Mutations in a minibinder modelled against a Luedemannella helvata kinase

The target was a kinase from Luedemannella helvata, possibly a single domain of the full protein. Its site combined helical surfaces with neighbouring strands and loops, and presented both nonpolar and charged side chains. All structures and binding effects described here were computed, and none was measured experimentally.

Target sequence: MTAELLKLDDRFVLYQRLKVGAGRSAGYRLVSPERFRELEEAGEILYRNERYGNVYGIDRQTLDALTVAGCIPVVHIGQAAGLAAMDGFPARWLRVLLWCERVTTERRSAARGDGDTAMRLAVWEETKQDLDLHPDILFDVKIQTDQVAAIDAAQTIHHAAAGATSGDFKFGTKG

Starting binder, 75 residues: NDEGILTDPDEAREFVAYLLAELKRVAEGGPLSPEVRKLMAEFILDLMAAFDAGKINKKKFREALEKIKEARRRQ

The predicted pose of the binder on its target:
């Protein structure tokens, strides 16, 4: 879905989260623990979370710079707390829920051949529980990805974003 | 390394702040063409990746900034 959205409108740019550690990690910006602490102390970390023994962060500076350049940052967020933290950044966010059934997640994980189906299902369960605990979250767009082709989902998001002043969206799995 | 790669964290932070302020000034002149926006987005992502890694090449990014300014003037 994200790749299709970026093809539809080149204003959309995938925001890459910070990851504390060494070496290159696909889709993340690696930082040293010391560097991350410096950013936190400077007030540059909008949201911090920990998962799978790793620390992740969303920084204000990169989001601000992309916005100044006329881009629409796409931020993938898997926790309700992260979505709430985005209100601390002065932008009008388009909140998008992407969800599928548990059985679909299982099939998609198996089709990838990654050998991590149990972990992905645990993440699905955690996300469902998180959403159930936060019924106050209002999504602007909800898309059931097991019923909608990726291009059609991207077109829906693109249309919703064109109707808003500026935006960003959340990406998650429905329980 | 003194071949234009910043090794001092404070110096790198100041350089990033300078470059981002320059991009902001470029953007303040009105709507950006798709070409200029793409150049700016690529610049930002490359700069932040280099900053995170502690490997900012000053010459590379000064030259990239000048190309963005030139593209902006031509639009």
């Amino acid at each position: 879905m994200t790749a299709e959205l970026l093809k539809l409108d080149d204003r959309f740019v995938l925001y890459q989260r910070l990851k504390v550690g060494a070496g290159r990690s696909a889709g993340y910006r690696l930082v040293s623990p010391e560097r991350f602490r410096e950013l936190e102390e400077a007030g540059e970390i909008l949201y911090r979370n920990e998962r799978y023994g790793n620390v992740y962060g969303i920084d204000r500076q990169t989001l601000d710079a992309l916005t100044v350049a006329g881009c629409i940052p796409v931020v993938h967020i898997g926790q309700a707390a992260g979505l709430a933290a985005m209100d601390g950044f002065p932008a009008r966010w388009l909140r998008v829920l992407l969800w599928c059934e548990r059985v679909t997640t299982e099939r998609r994980s198996a089709a990838r051949g990654d050998g991590d189906t149990a972990m992905r299902l645990a993440v699905w369960e955690e996300t469902k529980q998180d959403l159930d605990l936060h019924p106050d979250i209002l999504f602007d767009v909800k898309i059931q990805t097991d019923q909608v082709a990726a291009i059609d989902a991207a077109q829906t998001i693109h249309h919703a974003a064109a109707g808003a002043t500026s935006g960003d969206f959340k990406f998650g799995t429905k329980g | 390394n003194d071949e234009g790669i910043l090794t001092d964290p404070d110096e790198a932070r100041e350089f990033v702040a300078y470059l981002l302020a320059e991009l902001k000034r470029v953007a303040e002149g009105g709507p950006l063409s798709p070409e200029v926006r793409k150049l700016m987005a690529e610049f930002i992502l490359d700069l932040m990746a280099a900053f995170d890694a502690g490997k900012i090449n000053k010459k590379k990014f000064r030259e990239a900034l000048e190309k963005i300014k030139e593209a902006r003037r031509r639009q």

The binder faced the site mainly through its first two helices. Each trial was made on the best design so far, called the incumbent, and compared with it.

Trial 1. The binder received tyrosine in place of Phe51, in helix 2, and serine in place of Gly54, in the following loop. Phe51 had packed against target Arg35, while Gly54 had made no lasting contact. Predicted affinity rose, and both mutations were carried forward. Tyr51 kept the packing and added a backbone hydrogen bond with Arg35, and Ser54 also hydrogen-bonded to that arginine. Polar partners for Arg35 plausibly helped, although neither mutation could be credited separately.

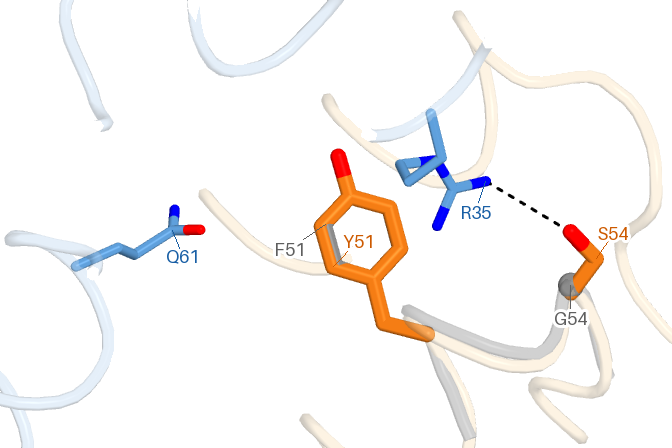
Tyrosine in place of Phe51 and serine in place of Gly54 near target Arg35 and Gln61, with old side chains gray, new ones orange and target residues blue. The close-ups each come from a single predicted structure, whose polar contacts are dashed; a bond that most other predictions lack is treated as absent in the text.

Trial 2. Methionine was put in place of Leu20, in helix 1, and valine in place of the loop residue Leu32. Leu20 had rested on target Gln61 and Ala65, and Leu32 on Ala69. The modelled interaction got weaker, and the incumbent stood. Met20 retained only Ala65, and Val32 scarcely reached Ala69. Thinner packing along this target helix was a possible cause, with either mutation contributing.

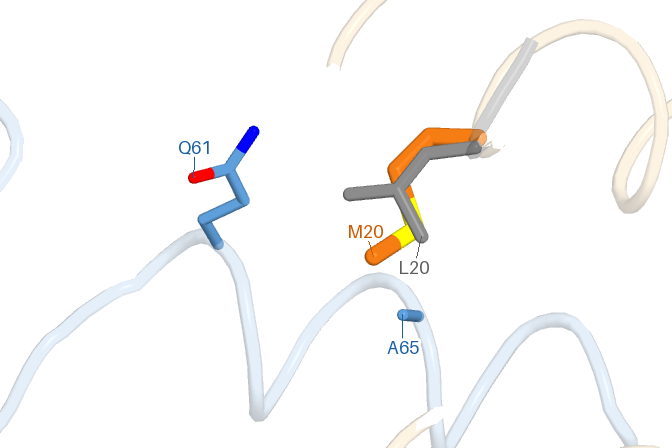
Methionine in place of Leu20, with target Gln61 and Ala65.

Trial 3. Helix 2 took glutamate in place of Arg37 and phenylalanine in place of Met40. Arg37 had formed a salt bridge with target Asp10 and packed against Arg11, Gly70 and Cys71, while Met40 had covered Ala69. Predicted affinity fell sharply, and the pair was dropped. The variant could not be placed reliably on the target. Glutamate would have set a negative charge beside Asp10, and the rigid phenyl ring may also have fitted poorly.

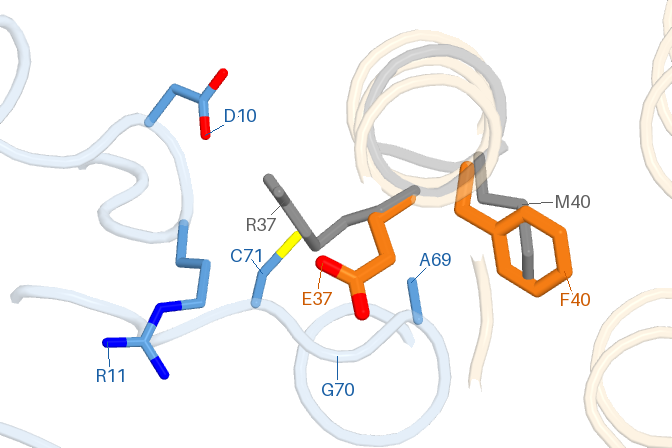
Glutamate in place of Arg37 and phenylalanine in place of Met40, superimposed on the earlier design's pose, with target Asp10, Arg11, Ala69, Gly70 and Cys71.

Trial 4. This variant carried proline in place of Val16, in helix 1, and histidine in place of Lys38, in helix 2. Val16 had grazed target Gln61, and Lys38 had no regular partner on the target. The pair was predicted to impair binding greatly and was not kept. Neither new residue held a contact, and binder Asp52 lost its packing on target Arg29. Proline lacks the amide hydrogen needed within a helix, so distortion of helix 1 was a plausible, unproven cause.

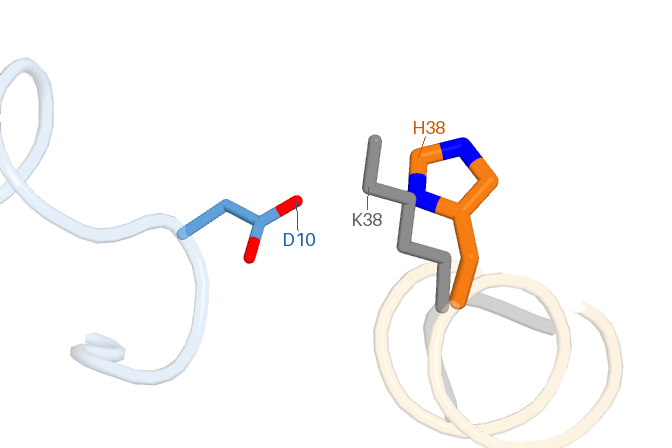
Histidine in place of Lys38, with target Asp10.

Trial 5. Two loop positions changed, with aspartate in place of Gly4 and proline in place of Leu32. Gly4 had not engaged the target, whereas Leu32 had lain against Ala69. The modelled interaction got stronger, and this variant became the incumbent. Asp4 made no persistent contact and Pro32 only brushed Ala69, so the contacts did not explain the gain. Proline may have stiffened the loop before helix 2, but its effect was not isolated.

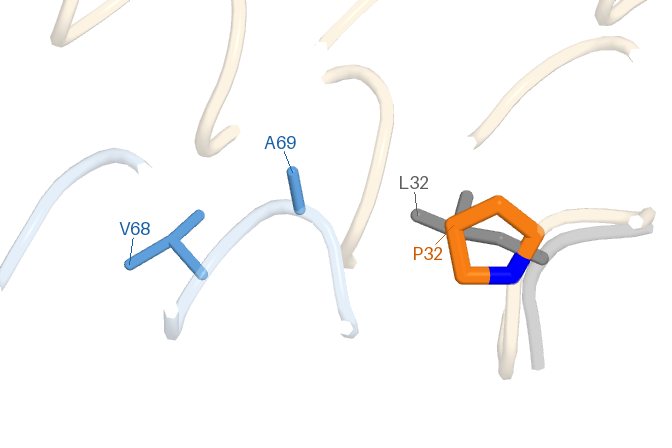
Proline in place of Leu32, with target Val68 and Ala69.

Trial 6. Aspartate was introduced in place of Arg37, with isoleucine in place of Ala41, one helical turn away. Arg37 had paired with target Asp10, and Ala41 had lightly touched Leu66 and Cys71. Predicted affinity fell steeply, leaving the incumbent unchanged. No dependable binding arrangement emerged. An acid facing Asp10 was again a likely liability, and the branched isoleucine may have crowded the interface.

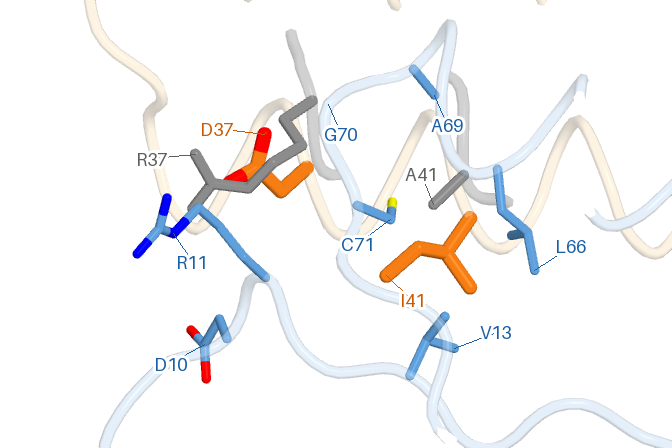
Aspartate in place of Arg37 and isoleucine in place of Ala41, with target Asp10, Arg11, Val13, Leu66, Ala69, Gly70 and Cys71.

Trial 7. The sole mutation was phenylalanine in place of Ile44, which had packed from helix 2 onto target Ala65 and Leu66. It was predicted to impair binding severely and was discarded. Phe44 kept Ala65 but left Leu66 and reached Gln61 and Thr62. The ring apparently could not fit where isoleucine had, exchanging a nonpolar partner for more polar ones.

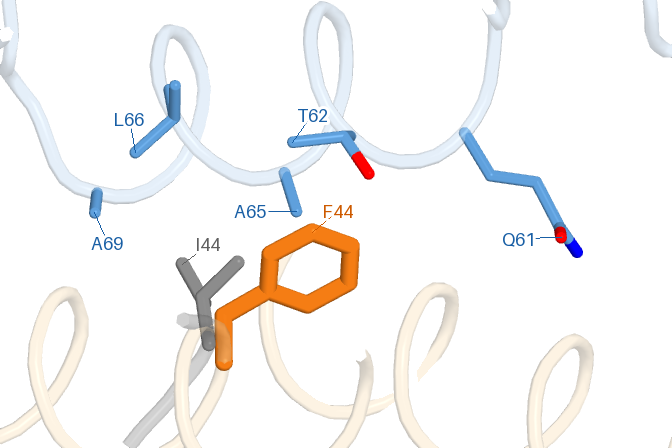
Phenylalanine in place of Ile44, with target Gln61, Thr62, Ala65, Leu66 and Ala69.

Trial 8. Leucine in place of Val16 was combined with tyrosine in place of Arg37. The valine had been in marginal contact with target Gln61, and the arginine had bridged to Asp10. The modelled interaction got much weaker, and neither mutation was retained. The binder's position on the target was uncertain. Since tyrosine is uncharged, the result suggested that losing arginine was costly even without repulsion, though Leu16 could have contributed.

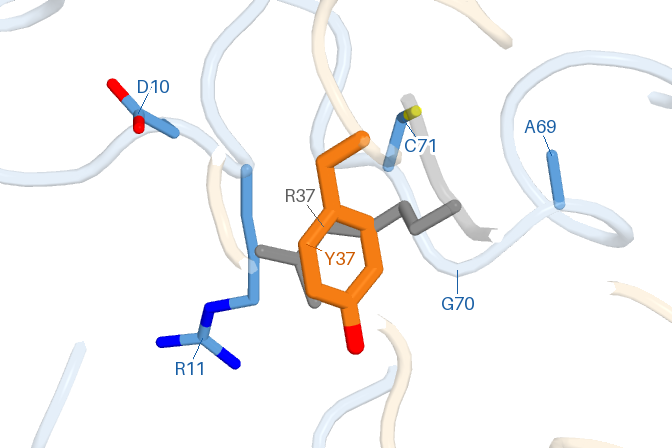
Tyrosine in place of Arg37, with target Asp10, Arg11, Ala69, Gly70 and Cys71.

Trial 9. The binder was given valine in place of Pro9, in helix 1, and methionine in place of Tyr51. Pro9 had skimmed target Glu38, while Tyr51 had packed and hydrogen-bonded with Arg35. Predicted affinity fell, so the incumbent remained. Val9 touched Glu38 just as lightly, but Met51 lost the hydrogen bond and only grazed Arg35 and Gln61. Binder Leu20 also lost its packing on Ala65. An aromatic face probably supported the arginine better than a flexible chain did.

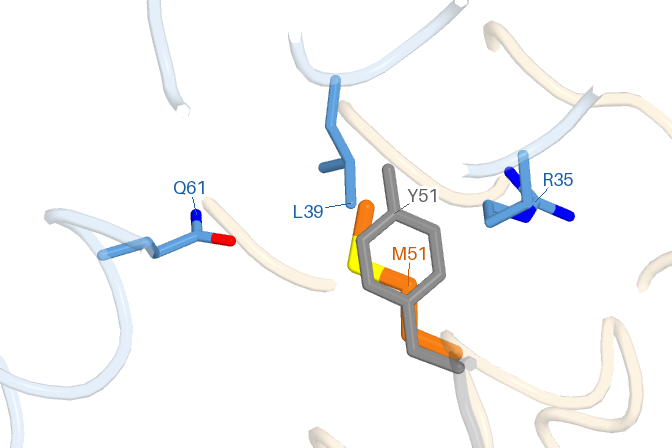
Methionine in place of Tyr51, with target Arg35, Leu39 and Gln61.

Trial 10. Alanine went in place of Leu23, in helix 1, and methionine in place of Ser54. Leu23 had made slight contact with target Val68, and Ser54 had hydrogen-bonded to Arg35. A large fall in predicted affinity followed, and the variant was set aside. Ala23 lost touch with the target, and Met54 lay against Arg35 without a hydrogen bond. That lost bond may have mattered, or the smaller residue 23 may have loosened the binder's own core.

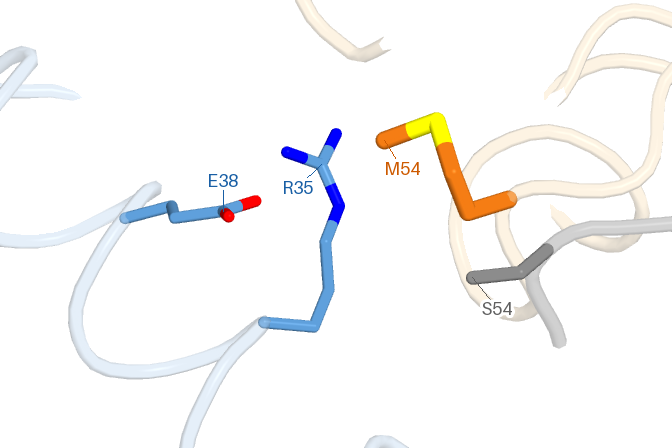
Methionine in place of Ser54, with target Arg35 and Glu38.

Trial 11. Aspartate was tested alone in place of Ser54, the hydrogen-bonding partner of target Arg35. Predicted affinity was essentially unchanged, and serine stayed. Asp54 formed a salt bridge with Arg35. The added attraction may have been offset by the cost of stripping water from charged groups.

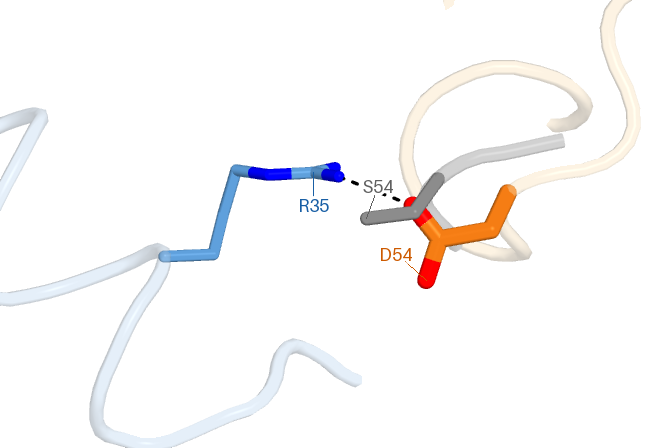
Aspartate in place of Ser54, with target Arg35.

Trial 12. Aspartate in place of Ser54 was now joined by aspartate in place of Leu20. The serine had bonded to target Arg35, and the leucine had packed on Gln61 and Ala65. Together they were predicted to impair binding and were not adopted. Asp54 again paired with Arg35, but Asp20 sat near the like charge of target Asp64. Binder Lys24 gained a salt bridge with Asp64, and Leu45 gained packing on Leu66. Because Asp54 alone had made little difference, repulsion and lost packing at position 20 probably outweighed these gains.

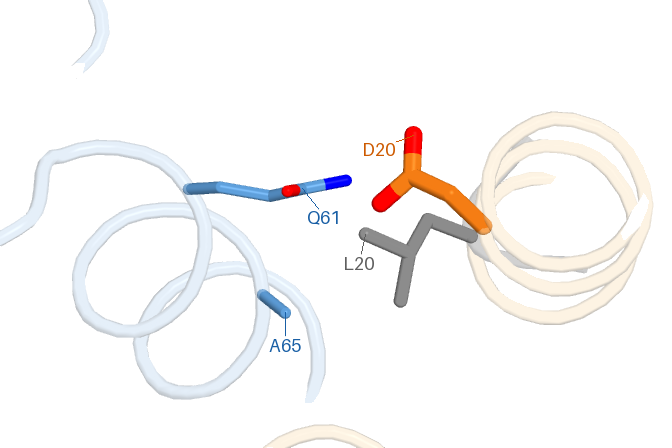
Aspartate in place of Leu20, with target Gln61 and Ala65.

Trial 13. Adjacent helix 2 residues changed, with tryptophan in place of Tyr51 and glutamine in place of Asp52. Tyr51 had engaged target Arg35, while Asp52 had packed on Arg29 and Val31 and formed a salt bridge with Arg29. The modelled interaction got far weaker, and the incumbent was kept. Trp51 left Arg35 for Gln61, and Gln52 retained Val31 and hydrogen-bonded to Arg35, which lost its bond to Ser54. Binder Ala41 and Ala49 gained packing on Val13 and Arg29, respectively. The larger ring may have disrupted the arrangement around Arg35, but the two mutations were not separated.

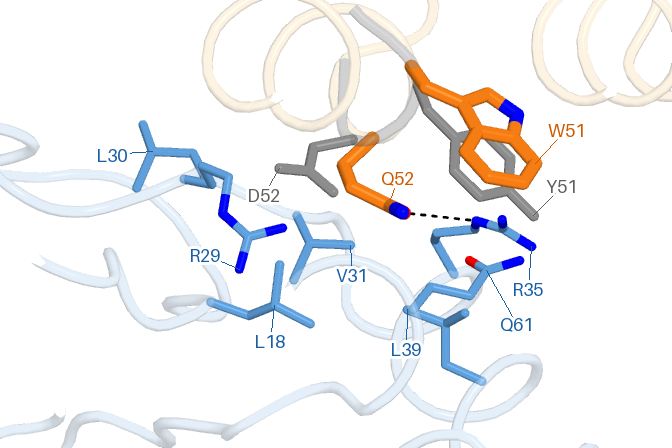
Tryptophan in place of Tyr51 and glutamine in place of Asp52, with target Leu18, Arg29, Leu30, Val31, Arg35, Leu39 and Gln61.

Trial 14. Tyrosine in place of Arg37 was paired with aspartate in place of Tyr51. The original residues had bonded to target Asp10 and Arg35, respectively. Predicted affinity fell markedly, and the variant was abandoned. Tyr37 packed on Asp10, Arg11 and Gly70 without a salt bridge, while Asp51 formed one with Arg35. Binder Ala27 shifted from Val68 to Ala69, Pro34 reached Asp10, and Ala41 reached Val13, while Leu20 lost packing on Gln61 and Asp52 on Arg29. The binder seemed to have shifted, and the new charge pair apparently could not replace the arginine and the aromatic ring.

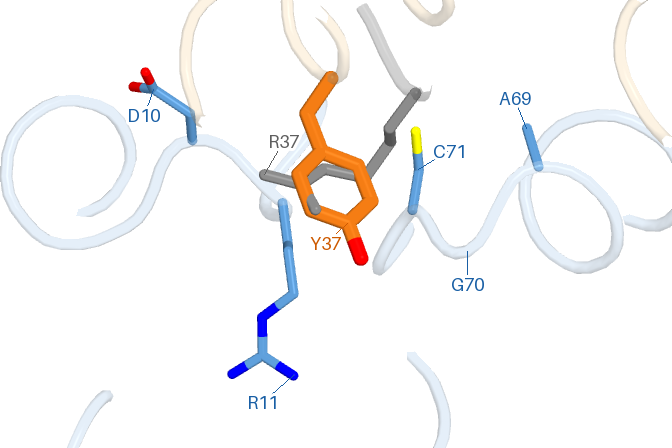
Tyrosine in place of Arg37, with target Asp10, Arg11, Ala69, Gly70 and Cys71.

Trial 15. Alanine was put in place of Asp52, which had lain against target Val31 and formed a salt bridge with Arg29. This was predicted to improve binding, and the variant became the incumbent. Ala52 kept Val31, binder Leu45 gained packing on Val13, and Ala49 gained packing on Arg29, although the Ser54 hydrogen bond to Arg35 disappeared. A small uncharged residue may have let helix 2 settle closer to the target's strands. The gain also suggested that the lost Arg29 salt bridge did not by itself explain trial 13.

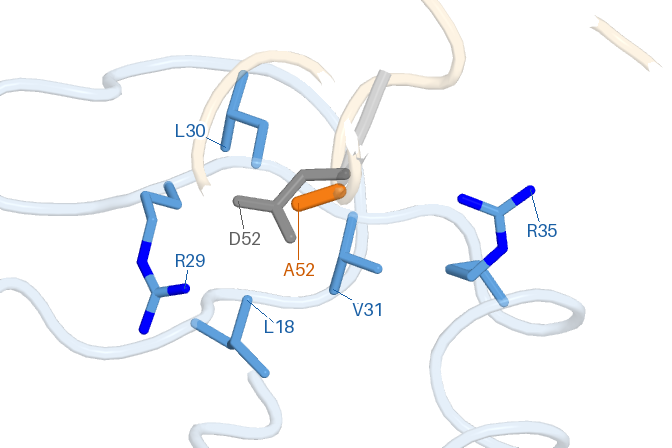
Alanine in place of Asp52, with target Leu18, Arg29, Leu30, Val31 and Arg35.

The design from trial 15 was the best overall, carrying Asp4, Pro32, Tyr51, Ala52 and Ser54 as its mutations. Its predicted binding was far stronger than that of the starting binder, and its interface was modelled with confidence.

Final binder: NDEDILTDPDEAREFVAYLLAELKRVAEGGPPSPEVRKLMAEFILDLMAAYAASKINKKKFREALEKIKEARRRQ

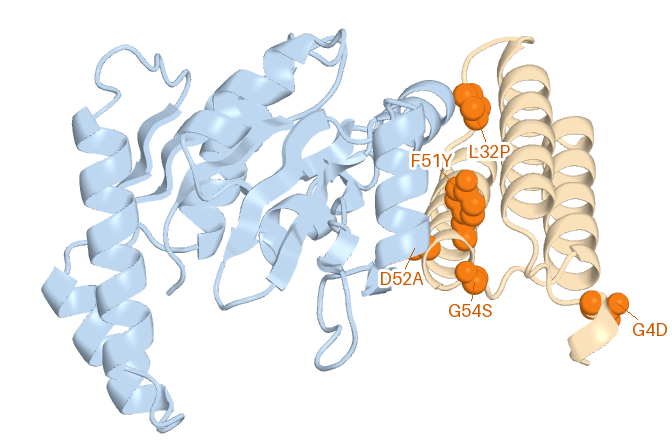
The final complex, with the target pale blue, the binder pale orange and side chains that differ from the start shown as orange spheres.

The predictions favored arginine at binder position 37, opposite target Asp10. Every variant with an acid or tyrosine there fared far worse, though each also carried another mutation. They favored aliphatic packing along the target helix from Gln61 to Ala69, notably by Leu20 and Ile44, supported by Lys24, Ala27, Met40, Leu45 and Met48. Tyrosine at position 51 suited target Arg35 and Leu39, and small alanines at 49 and 52 suited Arg29 and Val31. Position 54 accepted serine or aspartate about equally, and its hydrogen bond appeared dispensable. The predictions argued against phenylalanine at 44 and an acid at 20 and, less directly, against proline at 16 and tryptophan, methionine or aspartate at 51. Apart from the Asp10 pairing, they favored close fit over additional salt bridges.